# Tuning a nanobody against Cas2, mutation by mutation

The starting design is a 118-residue nanobody modelled against the CRISPR-associated endonuclease Cas2 from Weissella soli. All structures and binding effects described here are computed predictions, not experimental measurements.

Target sequence: MSKFFNISSEERTHMADKTKSYVLIYDITETKIRTKVSKTLVGFGGIRIQKSSFEFQVRESKFMQIFIAIEEMINDDDSVIGYQIIEVNRYRQANLQFPEAMDSIMVI

Starting nanobody: EVQLVESGGGLVQPGGSLRLSCAASGYTFRIRSMGWYRQAPGKGREFVAAIGRSGLTAYADSVKGRFTISRDNSKNTVYLQMNSLRAEDTAVYYCAAYDVSSGVVAYWGQGTQVTVSS

The two are predicted to dock like this:
């Protein structure tokens, strides 16, 4: 059996179950709150991908904590939406680059 | 000033159940995001569960499926139902309230002891 098969299926399953990919998208009217939210998301290890969107490579429990924290900071007229990304394939236009760290954290 | 008072801790056998309560007072009655943390002797304080303003919940992986966070807004009280308790759940459990402006915990209760032991 080659070295390729030395990793047990249990080990691979544990890695896939622990870290997942998420996109968090928000619509926040007040600039002061929006700035604080973006700084908070960076502090949680989020990678900004657009003005109002961040990508995360974290365990589900951590993503839910991040989501609840942002929900606490925003007003009733604001919104925050989270998506779990099951299969991460990034398509980019010429002027957009993703950080290299995200490629090393991705699980497909 | 926000005050958080925990109750319901105690001694329980492995496999048993406890329900913790945390009564919040001293602030306007706007619903806050609330949570539970725990600290075992010689260890740091660790996240257990949280409930957001919308009712959305988060759980640590070690308690998911065994613990349930809930609240009663009419009583300004958050609950932690703990089922299938294990020795490793032994800790002081702290109620926590999140700060509106920062999204992190700003208020802590004094804690209630939970001991799981035969």
């Amino acid at each position: 059996m080659s070295k390729f098969f030395n990793i047990s299926s249990e080990e691979r399953t544990h890695m896939a179950d622990k870290t997942k990919s998420y996109v968090l998208i928000y619509d926040i009217t007040e600039t002061k709150i929006r700035t604080k939210v973006s700084k908070t998301l960076v502090g949680f290890g989020g990678i900004r991908i657009q003005k109002s969107s961040f990508e995360f490579q974290v365990r589900e429990s951590k993503f839910m904590q991040i989501f609840i924290a942002i929900e606490e900071m925003i007003n009733d007229d604001d919104s925050v939406i989270g998506y779990q990304i099951i299969e991460v394939n990034r398509y980019r236009q010429a002027n957009l680059q993703f950080p290299e760290a995200m490629d090393s954290i991705m699980v497909i | 000033e926000v005050q958080l008072v925990e109750s319901g801790g105690g001694l329980v056998q492995p496999g048993g159940s406890l329900r913790l309560s945390c009564a919040a007072s001293g602030y306007t009655f706007r619903i806050r995001s609330m949570g539970w943390y725990r600290q075992a002797p010689g260890k740091g304080r660790e996240f257990v569960a949280a409930i957001g303003r919308s009712g959305l919940t988060a759980y640590a992986d070690s308690v998911k499926g065994r613990f349930t966070i809930s609240r009663d807004n009419s009583k300004n009280t958050v609950y932690l139902q703990m089922n299938s308790l294990r020795a490793e759940d032994t800790a002081v459990y702290y109620c926590a309230a999140y700060d509106v402006s920062s999204g992190v915990v700003a208020y802590w209760g004094q804690g209630t002891q939970v001991t799981v032991s035969s």

Numbering is sequential along each chain and follows no antibody scheme. The nanobody sits along a mostly helical stretch of Cas2, where target Glu72 meets three binder residues: Arg32 of CDR1 forms a salt bridge, Ser33 hydrogen-bonds, and Tyr98 of CDR3 rests against it. In CDR2, Arg53 and Ser54 hydrogen-bond to target Glu71, and Arg53 also reaches target Ile74 and Asp76.

Further along, binder Phe47, Leu56 and Ala58 together cover target Met64, Gln65 and Phe67. Binder framework residues Asp61 and Lys64 form salt bridges with target Arg59 and Glu60, respectively.

Each round mutates the parent sequence, meaning the best nanobody so far. Residues belong to the binder unless labelled as the target's.

## Round 1: p.Ser33Ile/p.Gly103Val

Problem: Ser33 hydrogen-bonds to target Glu72, while Gly103 in CDR3 grazes target Ala69 and Met73. Is the p.Ser33Ile/p.Gly103Val variant predicted to bind better or worse than the parent sequence?

Solution: Far worse, with no reliable binding pose. Isoleucine lacks serine's hydroxyl, and valine adds bulk close to the helix. Either could be responsible.

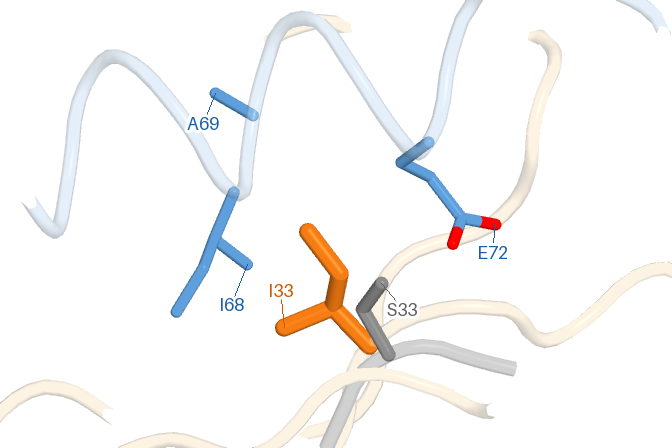
p.Ser33Ile laid onto the earlier pose, with the old side chain gray, the new one orange, and target Ile68, Ala69 and Glu72 blue. The close-ups each come from a single predicted structure, whose polar contacts are dashed; a bond that most other predictions lack is treated as absent in the text.

## Round 2: p.Gly52Leu

Problem: Gly52 in CDR2 lightly touches target Ile68 and Glu71. What is p.Gly52Leu likely to do to binding?

Solution: It is predicted to diminish it, and the nanobody cannot be placed with confidence. There may be too little room for leucine, or the loop may need a backbone shape that glycine adopts more easily.

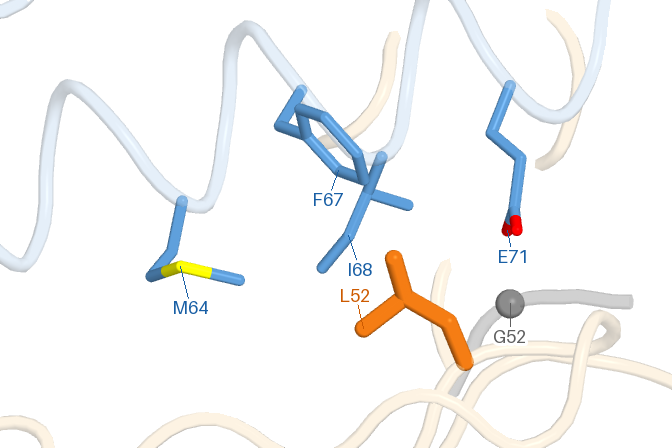
p.Gly52Leu beside target Met64, Phe67, Ile68 and Glu71.

## Round 3: p.Val100Ser

Problem: Val100 in CDR3 brushes target Glu72 and Met73. How does p.Val100Ser alter the modelled interaction?

Solution: The predicted interaction is enhanced, and this variant becomes the parent sequence. Ser100 hydrogen-bonds to target Glu72. A small hydroxyl group probably makes a better neighbor for that carboxylate than valine's methyl groups, which can displace water without offering a hydrogen bond in return.

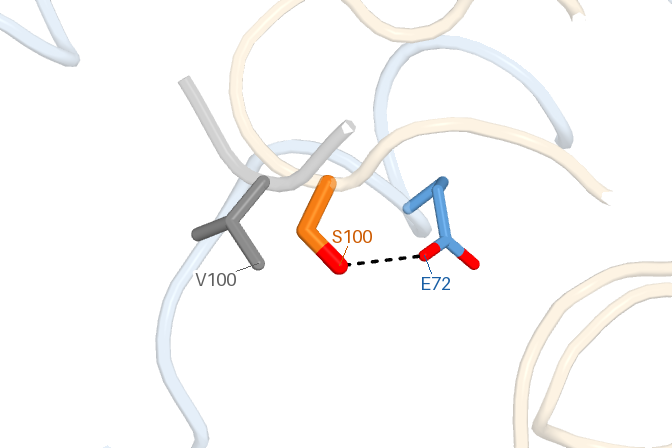
p.Val100Ser beside target Glu72.

## Round 4: p.Ala58Thr/p.Tyr98Asn

Problem: Ala58 in CDR2 nestles against target Met64 and Gln65, and Tyr98 leans on target Glu72. Does p.Ala58Thr/p.Tyr98Asn help or harm predicted binding?

Solution: It harms it badly, and no convincing pose emerges. Threonine may crowd a spot that fits alanine, while asparagine gives up tyrosine's broad ring. Their effects cannot be separated here.

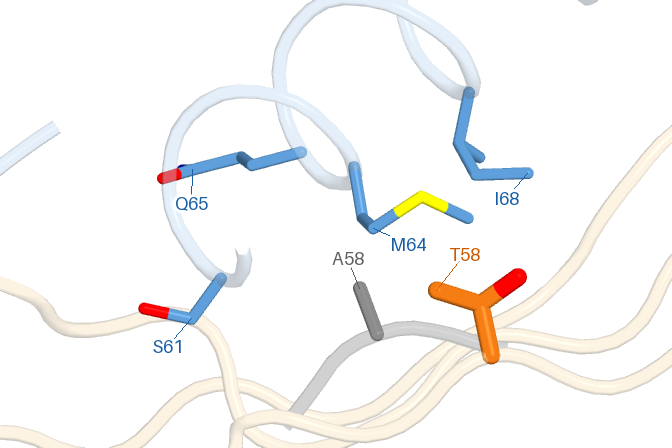
p.Ala58Thr among target Ser61, Met64, Gln65 and Ile68.

## Round 5: p.Gly52Ala/p.Ala58Ser

Problem: Gly52 skims target Ile68 and Glu71, and Ala58 sits against target Met64 and Gln65. Does p.Gly52Ala/p.Ala58Ser reduce the nanobody's expected hold?

Solution: Yes, the predicted hold is greatly reduced, and the pose is uncertain. Even a methyl group may be too much at position 52, or serine may be too polar to sit beside the target's methionine.

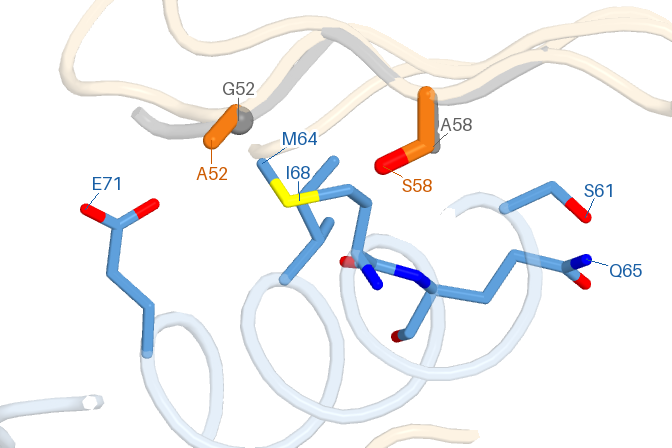
p.Gly52Ala/p.Ala58Ser laid onto the earlier pose, with target Ser61, Met64, Gln65, Ile68 and Glu71.

## Round 6: p.Arg32Glu/p.Ser102Leu

Problem: Arg32 forms a salt bridge with target Glu72, and Ser102 in CDR3 just reaches target Thr40 and Met73. True or false: p.Arg32Glu/p.Ser102Leu strengthens predicted binding?

Solution: False; computed binding gets much weaker, without a dependable pose. Repulsion between the new glutamate and target Glu72 is a plausible cause, although the bulkier leucine may contribute.

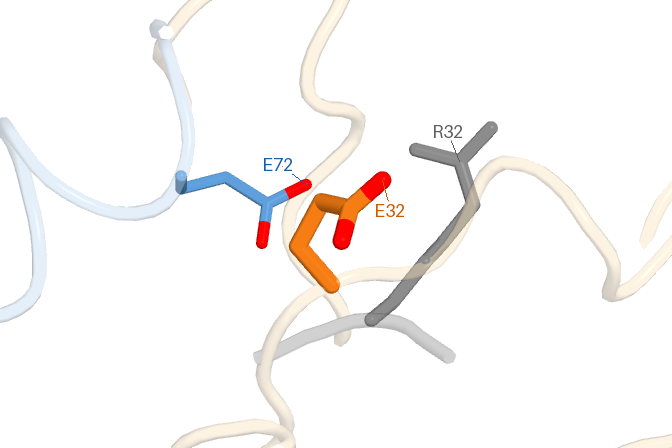
p.Arg32Glu laid onto the earlier pose, beside target Glu72.

## Round 7: p.Asp99Asn

Problem: Asp99 in CDR3 makes only glancing contact with target Glu72. Would p.Asp99Asn be expected to bind better or worse than the parent sequence?

Solution: Far worse, and the modelled placement becomes unreliable. The contacts do not explain this, since removing a negative charge near a glutamate looks harmless. Perhaps the aspartate helps hold CDR3 in shape.

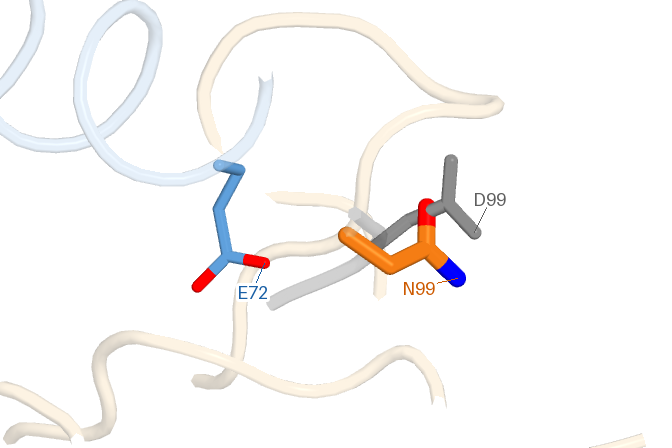
p.Asp99Asn near target Glu72.

## Round 8: p.Gly103Leu

Problem: Gly103 lies just within reach of target Ala69 and Met73. What is p.Gly103Leu likely to do to binding?

Solution: It is predicted to diminish it sharply, leaving no trustworthy pose. Unlike round 1, this isolates the glycine, and it suggests that the loop needs either its small size or its backbone freedom.

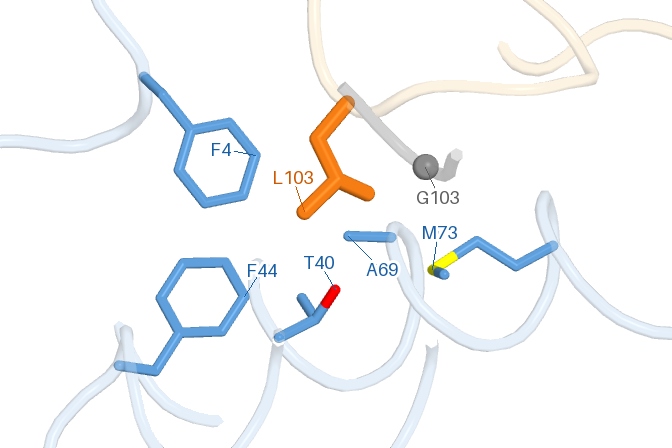
p.Gly103Leu among target Phe4, Thr40, Phe44, Ala69 and Met73.

## Round 9: p.Ser54Thr

Problem: Ser54 in CDR2 hydrogen-bonds to target Glu71. How does p.Ser54Thr alter the modelled interaction?

Solution: It leaves the predicted interaction about the same, so the parent sequence keeps serine. Threonine preserves the hydrogen bond and adds packing against target Glu71. The shared hydroxyl seems to be the useful part.

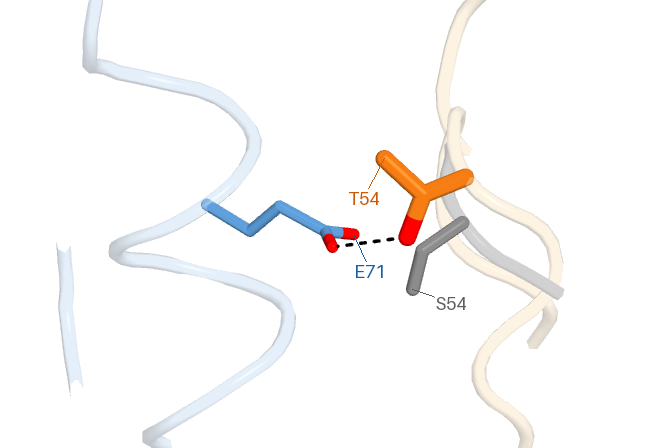
p.Ser54Thr beside target Glu71.

## Round 10: p.Ser102Thr/p.Val104Leu

Problem: In CDR3, Ser102 grazes target Thr40 and Met73, while Val104 has no consistent target contact. Does p.Ser102Thr/p.Val104Leu help or harm predicted binding?

Solution: It helps, and both mutations join the parent sequence. Thr102 keeps the same light contacts, Leu104 settles against target Phe44, and neighboring Ser101 gains a hydrogen bond to target Lys36. Leucine's longer reach toward an aromatic ring is an appealing explanation, but neither mutation is tested alone.

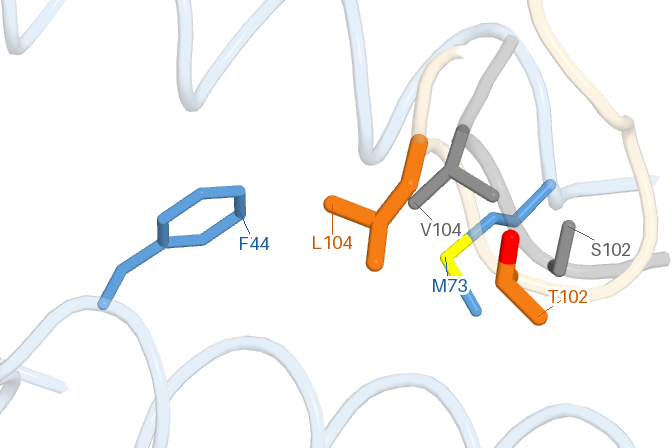
p.Ser102Thr/p.Val104Leu with target Phe44 and Met73.

## Round 11: p.Ala50Val/p.Thr57Ser

Problem: In CDR2, Ala50 brushes target Ile68, and Thr57 brushes target Met64 and Ile68. Does p.Ala50Val/p.Thr57Ser reduce the expected hold?

Solution: Yes, the predicted hold is much reduced. Ser57 keeps its faint contacts, Val50 and Leu56 now press on target Ile68, and Arg32 gains packing against target Glu72. However, Ser101 loses its bond to target Lys36. The added bulk may shift the nanobody, though the contacts hardly explain so large a drop.

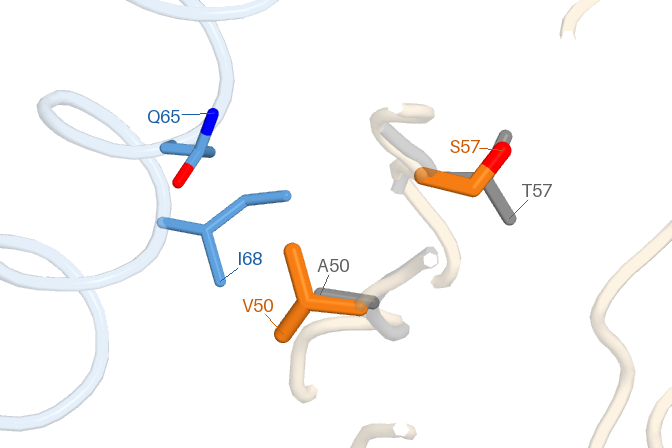
p.Ala50Val/p.Thr57Ser with target Gln65 and Ile68.

## Round 12: p.Ser100Tyr/p.Thr102Asp

Problem: In the current parent sequence, Ser100 rests against target Glu72, and Thr102 skims target Thr40 and Met73. True or false: p.Ser100Tyr/p.Thr102Asp strengthens predicted binding?

Solution: False; computed binding gets weaker. Tyr100 still lies against target Glu72, and Asp102 adds only a faint contact with target Lys36. Arg32 loses its salt bridge and Ser101 its hydrogen bond. The large ring or the new charge may disturb these polar contacts.

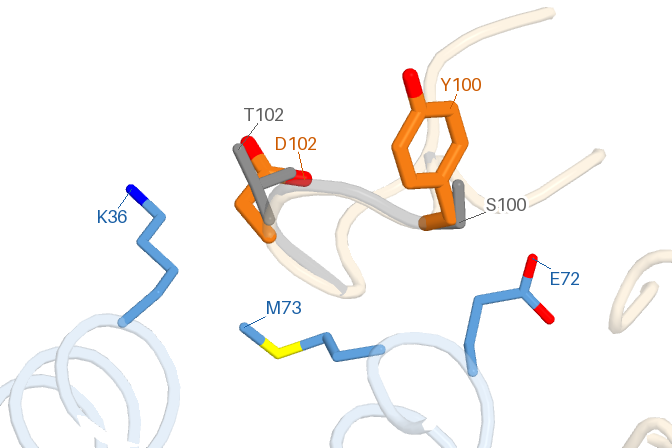
p.Ser100Tyr/p.Thr102Asp with target Lys36, Glu72 and Met73.

## Round 13: p.Tyr59Leu/p.Thr102Leu

Problem: Tyr59 in CDR2 just reaches target Ser61, as Thr102 does target Thr40 and Met73. Is p.Tyr59Leu/p.Thr102Leu predicted to bind better or worse than the parent sequence?

Solution: Far worse. Leu59 still grazes target Ser61, Leu102 grazes only target Met73, and Ser101 loses its bond to target Lys36. These modest changes leave the large drop partly unexplained. Tyrosine may support the nanobody's own structure, or leucine may displace CDR3.

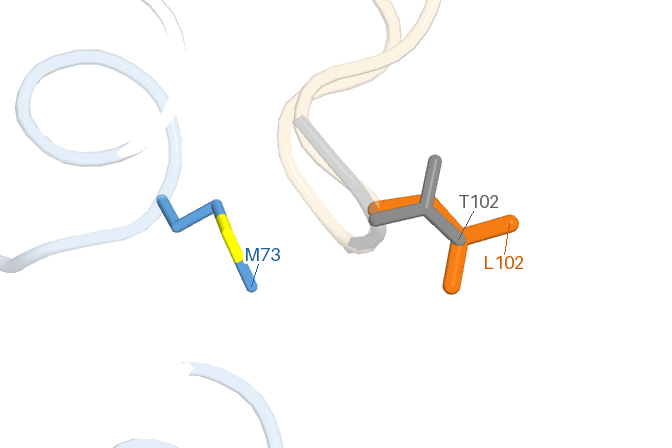
p.Thr102Leu beside target Met73.

## Round 14: p.Ile31Thr/p.Ser100Val

Problem: Ile31 in CDR1 lightly touches target Glu72, and Ser100 lies against it. What is p.Ile31Thr/p.Ser100Val likely to do to binding?

Solution: It is predicted to diminish it. Thr31 has no lasting target contact, while Val100 keeps the packing against target Glu72. Losing the hydroxyl at position 100 is a likely cost, in line with round 3, though Thr31 may share the blame.

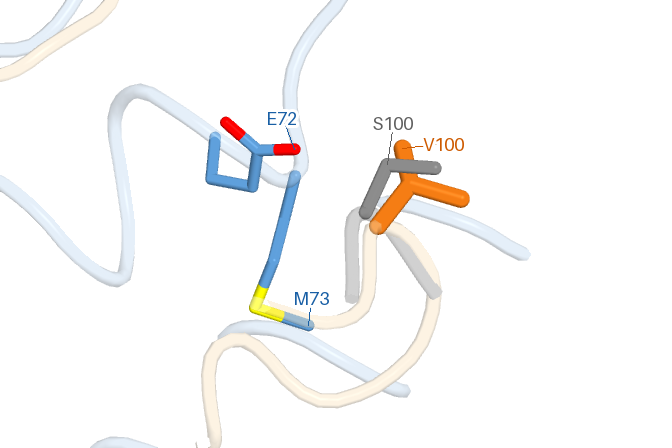
p.Ser100Val with target Glu72 and Met73.

## Round 15: p.Phe29Lys/p.Ser100Val

Problem: Phe29 in CDR1 makes no regular contact with Cas2, while Ser100 adjoins target Glu72. How does p.Phe29Lys/p.Ser100Val alter the modelled interaction?

Solution: The predicted interaction is greatly diminished, with no credible pose. Val100 allows a pose in round 14, so suspicion falls on Lys29. A phenylalanine here often anchors CDR1 in the nanobody's core, a job poorly suited to a charged side chain.

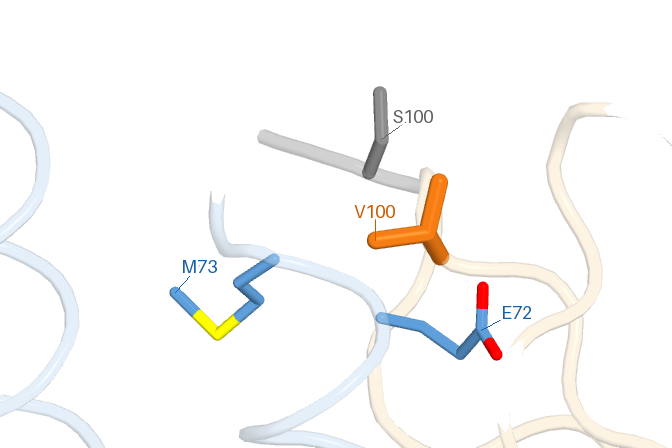
p.Ser100Val near target Glu72 and Met73.

## Round 16: p.Ala50Thr/p.Arg53Ser

Problem: Ala50 grazes target Ile68. Arg53 hydrogen-bonds to the backbone of target Glu71 and Ile74, lies against target Glu72 and forms a salt bridge with target Asp76. Does p.Ala50Thr/p.Arg53Ser help or harm predicted binding?

Solution: It harms it. Thr50 still grazes target Ile68, and Leu56 gains packing there. Ser53 and Arg32 form new hydrogen bonds to target Glu72, but Ser33 and Ser101 lose their bonds to Cas2. Serine probably cannot replace arginine's reach and charge, though Thr50 may also matter.

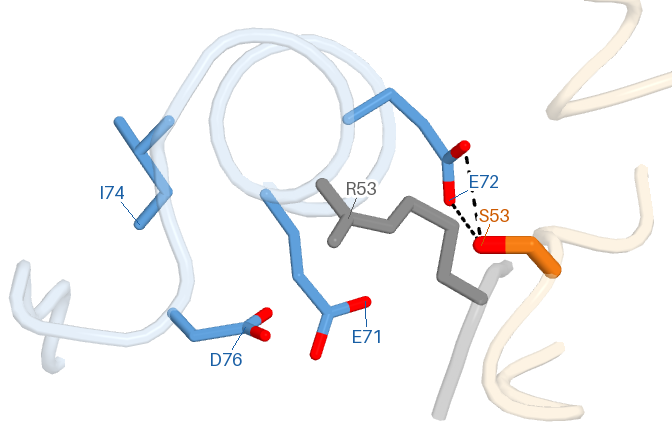
p.Arg53Ser among target Glu71, Glu72, Ile74 and Asp76.

## Round 17: p.Leu56Val/p.Val105Pro

Problem: Leu56 in CDR2 covers target Met64 and Phe67, while Val105 in CDR3 has no persistent target contact. Does p.Leu56Val/p.Val105Pro reduce the expected hold?

Solution: No, the predicted hold becomes firmer, and both mutations enter the parent sequence. Val56 keeps only the packing against target Phe67. The backbones of Ser54 and Tyr59 gain hydrogen bonds to target Glu71 and Ser61, respectively. At target Glu72, Ser100 trades packing for a hydrogen bond, and Arg32 loses its salt bridge. The smaller valine may let CDR2 settle closer, and proline may stiffen CDR3, but their contributions are not separated.

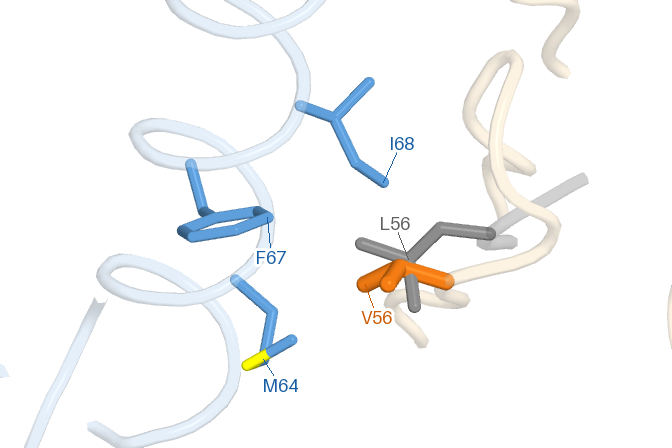
p.Leu56Val with target Met64, Phe67 and Ile68.

## Round 18: p.Gly52Pro/p.Pro105Glu

Problem: Gly52 brushes target Ile68 and Glu71, while Pro105 has no stable contact with Cas2. True or false: p.Gly52Pro/p.Pro105Glu strengthens predicted binding?

Solution: False; computed binding gets far weaker, and the placement is uncertain. Proline adds bulk and restricts the backbone, which fits the earlier trouble with replacing Gly52. Glutamate at position 105 could add to the loss.

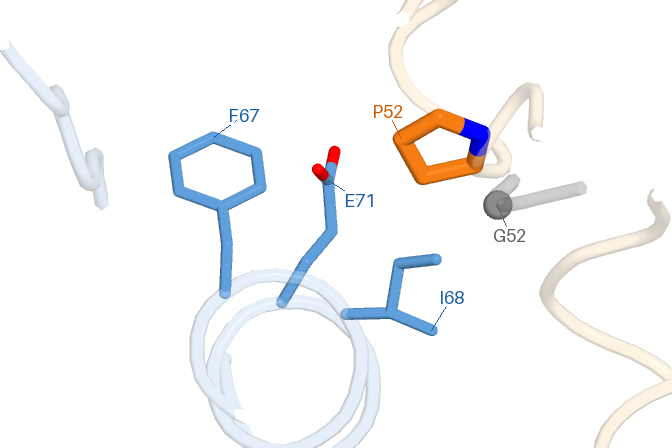
p.Gly52Pro beside target Phe67, Ile68 and Glu71.

## The resulting design

The best design comes from round 17 and carries p.Leu56Val/p.Val100Ser/p.Ser102Thr/p.Val104Leu/p.Val105Pro. It is predicted to bind far better than the starting nanobody, with a confidently modelled interface.

Final nanobody: EVQLVESGGGLVQPGGSLRLSCAASGYTFRIRSMGWYRQAPGKGREFVAAIGRSGVTAYADSVKGRFTISRDNSKNTVYLQMNSLRAEDTAVYYCAAYDSSTGLPAYWGQGTQVTVSS

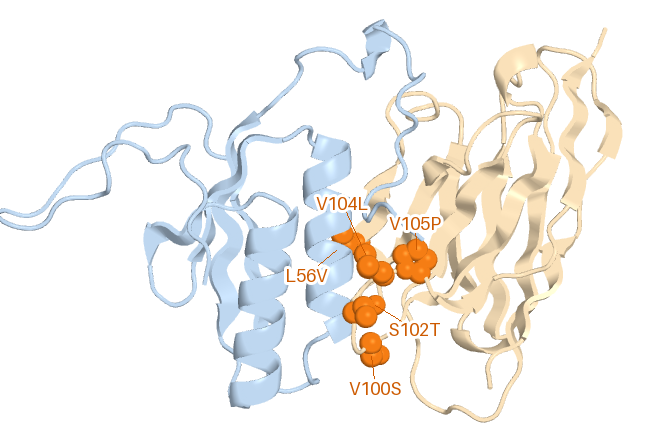
The whole final complex, with Cas2 pale blue, the nanobody pale orange, and side chains that differ from the start as orange spheres.

## What Cas2 wants from a binder

The predictions favor hydrogen-bond donors and positive charge around target Glu71, Glu72 and Asp76. Arg53 spans this acidic patch, supported by the small hydroxyl side chains of Ser33, Ser54 and Ser100 and by Tyr98's ring. In the final model, Arg30 also bonds to the backbone of target Glu72 and Ile74.

Along target Met64, Gln65 and Phe67, the favored design uses compact nonpolar residues, Val56 and Ala58, alongside Phe47. Asp61 and Lys64 supply complementary charges for target Arg59 and Glu60. In CDR3, the predictions favor Thr102, Leu104 and Pro105, each adopted as part of a pair. Ser101's bond to target Lys36 looks worth preserving, since its loss accompanies several setbacks.

Above all, the predictions argue against replacing Gly52, Gly103 or Asp99, where single mutations are costly despite minimal target contact. Paired mutations warn more tentatively against an acid at position 32, a charge at 29, a shorter side chain at 53 and extra bulk at 50. Position 100 does best with a small polar side chain that can offer target Glu72 a hydrogen bond.